Biochemist: A lysine sits beside an aspartate in a loop of our target, a GCN5-related N-acetyltransferase from Nitrosotenuis.

The target sequence is: MNAILELLVELGRPAPANKSEKIRFEKMIVAYISNKDKMLLVARENSKIVGLVSIVLMDRLNQVGKEMYIPELIVSSKYRGRGVGRKLVNQCVKIAKSNNCFRIRLESGYARTSSHKFYKKLGFEDYALTFKKILG

The starting nanobody is: QVQLVETGGGLVQPGGSLKLSCAASGSTISDYQMGWYRQAPGKQRELVATMIGGEIIISEDSVKGRFTISRDNAKNTVYLQMNSLKPEDTAVYYCNARSLRRIRVQYWGQGTQVTVSS

The two are predicted to dock like this:
Amino acid sequence: MNAILELLVELGRPAPANKSEKIRFEKMIVAYISNKDKMLLVARENSKIVGLVSIVLMDRLNQVGKEMYIPELIVSSKYRGRGVGRKLVNQCVKIAKSNNCFRIRLESGYARTSSHKFYKKLGFEDYALTFKKILG
Amino acid sequence: QVQLVETGGGLVQPGGSLKLSCAASGSTISDYQMGWYRQAPGKQRELVATMIGGEIIISEDSVKGRFTISRDNAKNTVYLQMNSLKPEDTAVYYCNARSLRRIRVQYWGQGTQVTVSS
């Protein structure tokens, strides 16, 4: 559990401010892995969790098959450049094919230029703009 | 398809221990995310423990440090070691195999009763 939380913080998710918030985040992860449309995969090196990818299968209106969405993909900065990210993405592709997905979709912020190169090398394309509206 | 058979349930006194076994047949457990769930009378079935890439995930603080999930790929079997048992651990315990290839596909055992009573 702690290794997963640390990777999510490295990705940019909030760190828990106290024990109560840590318990809440752990429950969110448990709910995620218990959801029939979601899965969390981890990568190990020397018995250490060094990367993770989260997936969601979504229905799209009038599309045959599912869309796989990847909200989180992170490899520990200490283990980058060793093919860990490629292994995780390749596993997502296998799962997507096995689940009759017509595509995999994700978002990568404008400043993440190395991530953009990584995804393009793996056969992804930058095909659309994404928009957000902060609610608060 | 995979078939799951749980064993090792029973009556135990508070503070006691049980080791549940889940024997799988029809497929190898390495193709599945294996987990243990429980259902107490009048309650919904809840995740107790699972393994993700060899990482043990325990769902509830009340069982942390007391329960451990493990597997033996050669025996195609998953275990739940339950220590320091309490009356609130009384439930039917179910083995679950979630397909790593078809993530909406999962299989359940018939369950094994665990009763913690003095």

Structural biologist: That is target Lys36. Numbering runs sequentially along each chain, not by an antibody scheme. Every structure and effect on binding here is computed rather than measured.

Biochemist: Each mutant builds on the best design so far and is compared with it. What does Gln33Ile/Glu55Trp/Arg101Thr do to the nanobody?

Structural biologist: Gln33 in CDR1 grazes the target, Glu55 in CDR2 meets target Met1 and Ile49, and Arg101 in CDR3 has a backbone hydrogen bond to target Asn99. The mutant ranks far lower. No reliable pose emerges, so the cause is unclear.

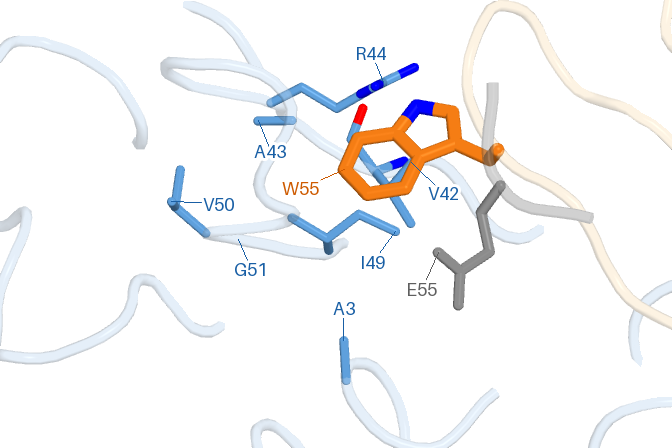
Glu55Trp is overlaid on the earlier pose near target Val42, Arg44 and Ile49, with the old side chain gray, the new orange and the target blue. These views use one predicted model apiece and draw its polar contacts as dashes; the text counts only contacts that most of the models share.

Biochemist: And Ile52Val/Glu55Arg?

Structural biologist: Alongside Glu55, this changes Ile52, which rests on target Ile33, Leu40 and Val42. It is a predicted loss, with an uncertain pose. Reduced hydrophobic contact or a positive charge near target Arg44 could be responsible.

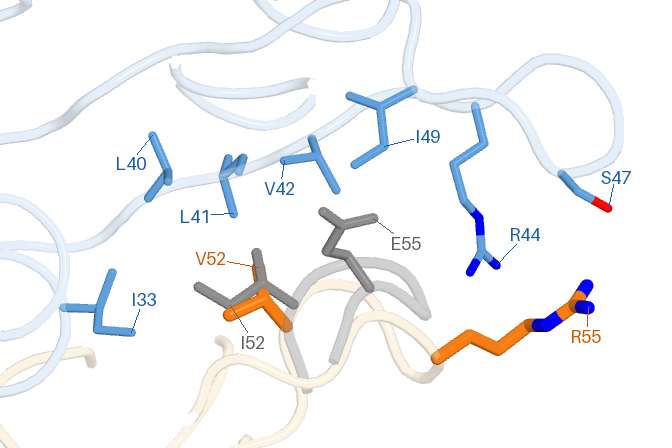
Ile52Val/Glu55Arg is shown with target Ile33, Leu40, Val42 and Arg44.

Biochemist: What about Gly53Tyr/Arg104Ala?

Structural biologist: Gly53 has a backbone hydrogen bond to target Arg44. Arg104 forms salt bridges with target Asp37 and Asp59, but lies near Lys36 and Lys66. The predicted loss is large, and without a dependable pose I cannot apportion it.

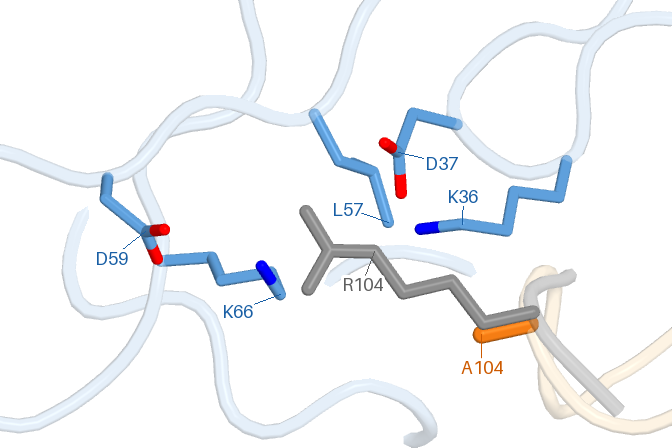
Arg104Ala is shown with target Lys36, Asp37, Asp59 and Lys66.

Biochemist: And Arg104Thr alone?

Structural biologist: It removes the same salt bridges, ranks higher and is carried forward. Threonine only brushes the target, so relief from repulsion by the two lysines probably outweighs the lost attraction.

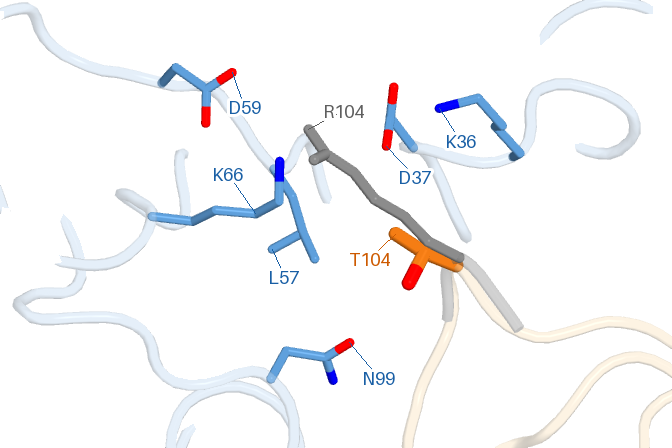
Arg104Thr appears among target Lys36, Asp37, Leu57 and Lys66.

Biochemist: How does Arg101Leu/Thr104Tyr fare?

Structural biologist: Arg101 offers its backbone bond, and Thr104 only light contact. The pair is a predicted gain, and both are kept. Leu101 retains the bond and lies against target Lys94, Ile95 and Ser98. Tyr104 contacts target Lys36, Leu57 and Lys66 and hydrogen-bonds to Asp37. A neutral ring with a hydroxyl plausibly suits this mix of charges and hydrocarbon, though either replacement could supply the gain.

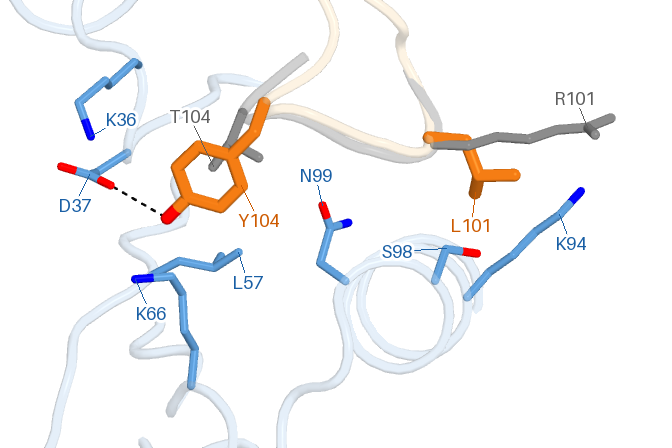
Arg101Leu/Thr104Tyr is shown with target Lys36, Asp37, Leu57, Lys94 and Ser98.

Biochemist: What of Gly54Asn/Tyr104Ser/Gln106Glu?

Structural biologist: Gly54 has no steady contact, Tyr104 has those just described, and Gln106 skims target Lys36. This ranks far lower. Ser104 merely brushes target Asn99, and the other two make no lasting contact. Losing the ring may contribute.

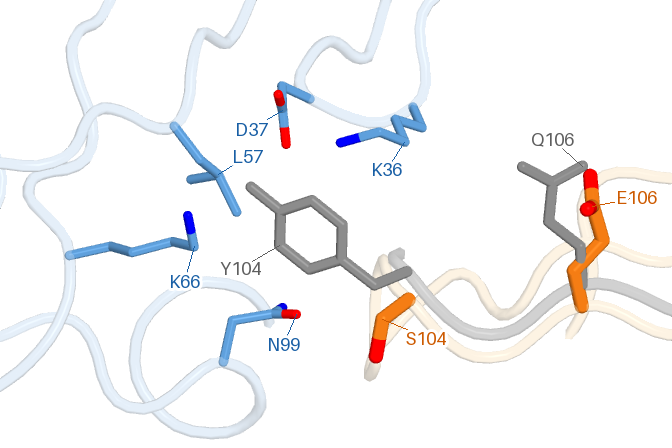
Tyr104Ser/Gln106Glu appears near target Lys36, Asp37 and Lys66.

Biochemist: And Ile52Trp?

Structural biologist: Ile52 now sits against target Ile33 and Val42. Tryptophan is predicted to be strongly deleterious. It additionally reaches target Leu40 and Leu41, but binder Leu101 loses target Ile95 and Ser98. The bulk may shift the nanobody's seating.

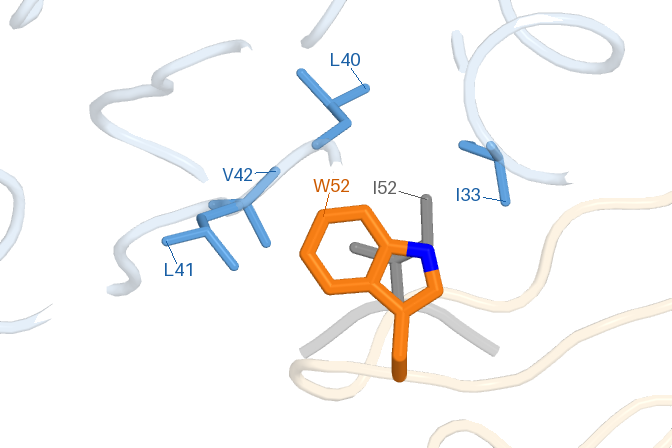
Ile52Trp is shown against target Ile33, Leu40, Leu41 and Val42.

Biochemist: What happens with Gly53Gln/Glu55Asp/Ser99Asn?

Structural biologist: Gly53 has its backbone bond to target Arg44, Glu55 now forms a salt bridge with that arginine, and Ser99 grazes target Met39. The mutant ranks higher, becoming the best design so far. Gln53 leans on target Val42, Asp55 keeps the bridge, and binder Asn99 stays peripheral. Framework Tyr37 and Asp61 gain target Ser34 and Ile23 respectively, while Leu101 loses target Ile95 and Ser98. The overall fit may improve, but no single replacement can take the credit.

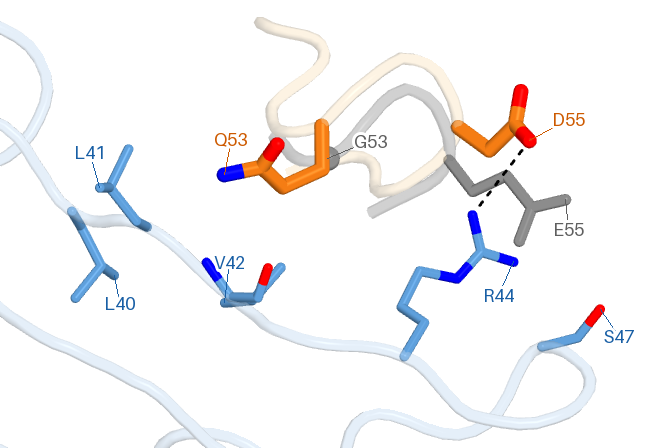
Gly53Gln/Glu55Asp appears beside target Val42 and Arg44.

Biochemist: And Gln106Glu by itself?

Structural biologist: Gln106 hardly meets target Lys36. The result is a large predicted loss, with no trustworthy pose. The contacts do not explain it.

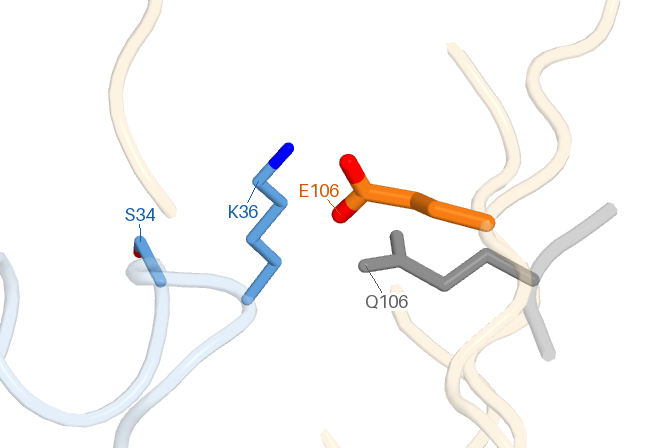
Gln106Glu is shown near target Ser34 and Lys36.

Biochemist: How about Gln33Asn/Arg102Gln?

Structural biologist: Gln33 brushes target Ile33 and Met39, while Arg102 rests on target Ser98. The pair ranks far lower. Its placement is uncertain, and either replacement could be responsible.

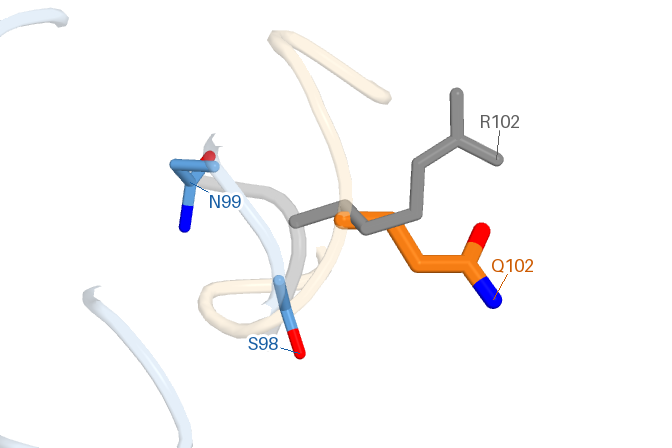
Arg102Gln is overlaid on the earlier pose beside target Ser98 and Asn99.

Biochemist: And Asp55Glu/Leu100Thr?

Structural biologist: Asp55 pairs with target Arg44, and Leu100 lightly touches target Met39 and Ile95. A large loss is predicted, without a reliable pose. Earlier designs accommodate Glu55, which casts some suspicion on polar threonine beside those hydrophobic residues.

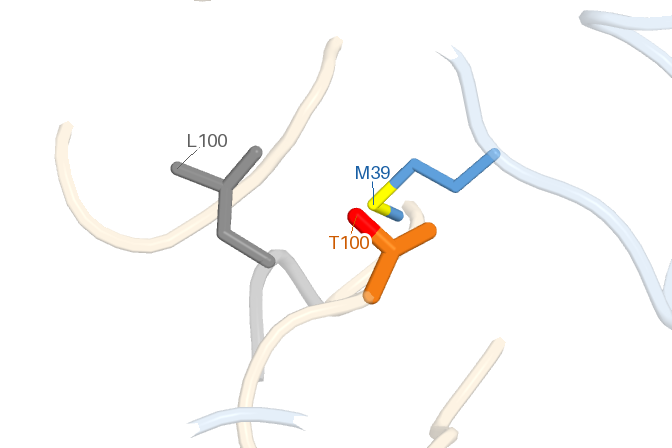
Leu100Thr is overlaid on the earlier pose beside target Met39.

Biochemist: What does Gln33Asn/Ser59Thr/Arg102Gln do?

Structural biologist: It repeats the earlier pair and also changes Ser59, which skims target Val30. It ranks far lower. Asn33 and Thr59 lack steady contacts, Gln102 only grazes target Ser98 and Asn99, and binder Ile56 loses target Ile49. Several small losses may add up.

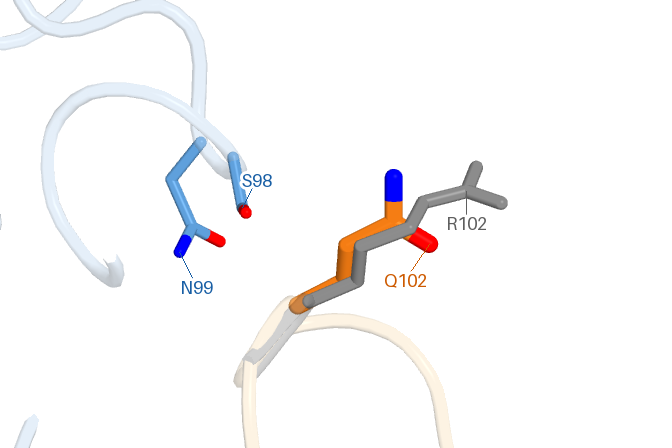
Arg102Gln is shown with target Ser98 and Asn99.

Biochemist: And Ile103Val?

Structural biologist: Ile103 nestles against target Met39 and Leu57, with a backbone hydrogen bond to target Asn99. Valine is predicted to be strongly deleterious. No clear pose results, but being one carbon shorter, it may underfill this hydrophobic spot.

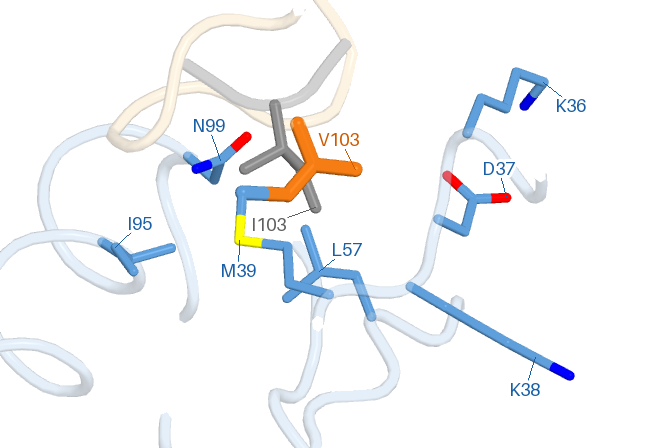
Ile103Val appears among target Met39, Leu57 and Asn99.

Biochemist: What about Leu101Ile?

Structural biologist: Leu101 touches target Lys94 and has the backbone bond to target Asn99. The replacement is predicted to be neutral, so leucine stays. Isoleucine preserves both contacts, suggesting that branching matters little here.

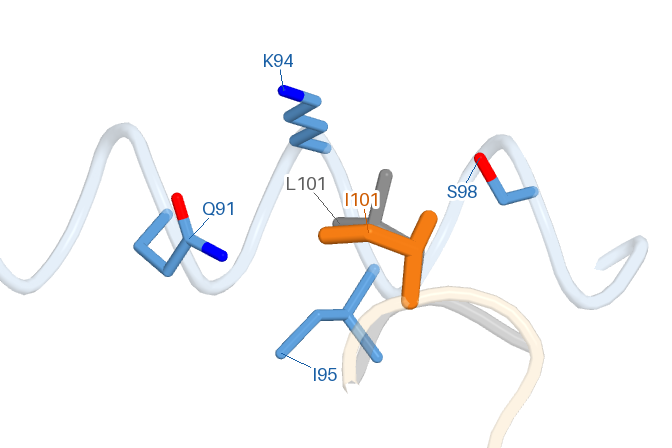
Leu101Ile is shown beside target Lys94, Ile95 and Ser98.

Biochemist: And Leu101Arg/Tyr104Ser?

Structural biologist: That changes the same leucine and the ring lying against target Lys36, Asp37, Leu57 and Lys66. It ranks far lower, with no settled pose. Earlier designs tolerate Arg101, so I suspect serine, though it is not isolated.

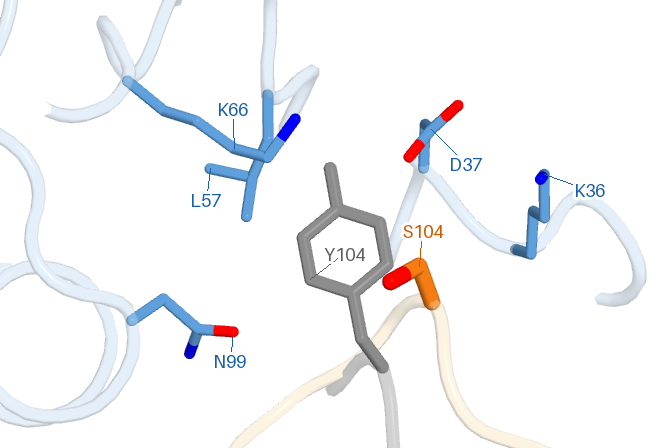
Tyr104Ser is shown with target Lys36, Asp37, Leu57 and Lys66.

Biochemist: How does Arg98Asn fare?

Structural biologist: Arg98 in CDR3 hydrogen-bonds to the backbone of target Ile33, Asn35, Lys36 and Lys38, and lies against Lys36 and Met39. The predicted loss is large, and the pose unreliable. Asparagine probably lacks the reach and the array of donors to engage those carbonyls together.

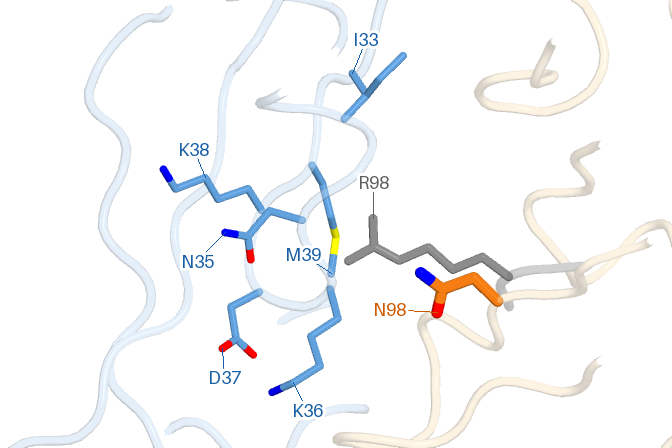
Arg98Asn appears beside target Ile33, Asn35, Lys36 and Lys38.

Biochemist: And Gln33Tyr/Arg102Tyr?

Structural biologist: Gln33 skims target Ile33 and Met39, and Arg102 contacts target Ser98. This ranks far lower. Tyr33 meets target Met39 and bonds to the Leu40 backbone, and Tyr102 keeps target Ser98. However, the framework loses target Ser34 and Ile23, so the rings may improve local contact at the expense of overall fit.

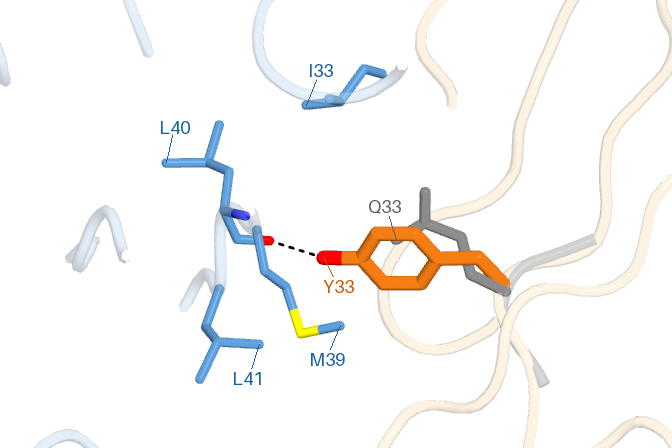
Gln33Tyr is shown with target Ile33, Met39 and Leu40.

Biochemist: What of Arg98His/Ile103Trp/Tyr104His?

Structural biologist: These residues engage the target's loop backbone, its Met39 and Leu57 patch, and its Asp37. The mutant is predicted to be strongly deleterious. No dependable pose remains, plausibly because neighbouring anchors change together.

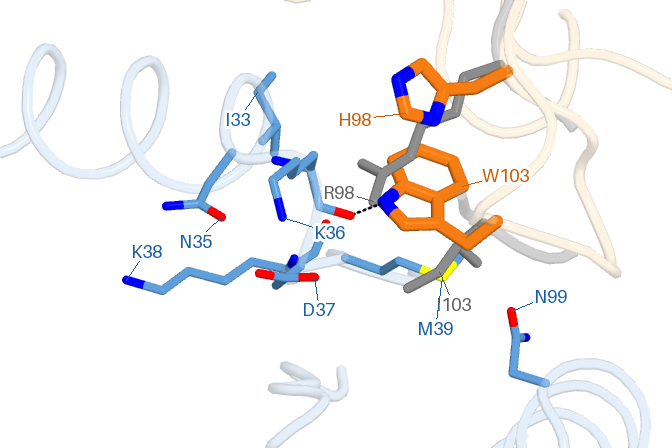
Arg98His/Ile103Trp appears among target Ile33, Lys36, Met39 and Asn99.

Biochemist: Which design is best overall?

Structural biologist: Gly53Gln/Glu55Asp/Ser99Asn/Arg101Leu/Arg104Tyr, which ranks far higher than the start and has a confidently predicted interface.

Its sequence is: QVQLVETGGGLVQPGGSLKLSCAASGSTISDYQMGWYRQAPGKQRELVATMIQGDIIISEDSVKGRFTISRDNAKNTVYLQMNSLKPEDTAVYYCNARNLLRIYVQYWGQGTQVTVSS

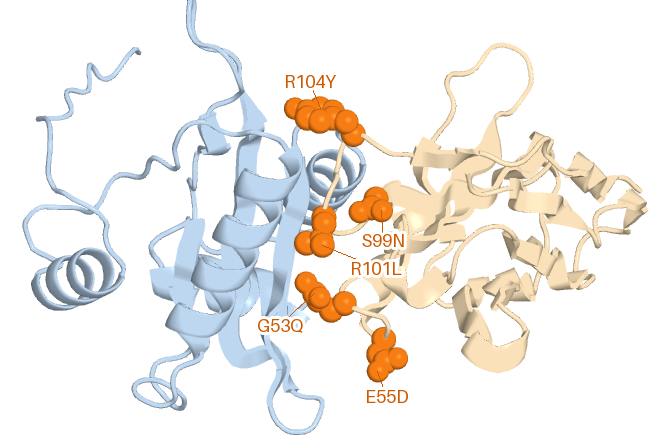
The final complex shows the target in pale blue and the binder in pale orange, with side chains that differ from the start as orange spheres.

Biochemist: So what does this target want from a binder?

Structural biologist: In CDR3, the predictions favor arginine at 98 for the backbone around target Lys36, isoleucine at 103 for target Met39 and Leu57, and an uncharged residue at 104, with tyrosine in the best combination. Position 101 takes leucine or isoleucine.

In CDR2, they favor a medium-sized hydrophobe, Ile52, against target Ile33 and Val42, with Gln53 beside it and Asp55 facing target Arg44. Binder Leu47, Ile56 and Ile58 add hydrophobic contact, though no mutant probes them.

They disfavor shortening binder residues 98 or 103, tryptophan at 52 and glutamate at 106. Every combination that alters binder Gln33 or Arg102 also ranks far lower, even when it adds local contacts.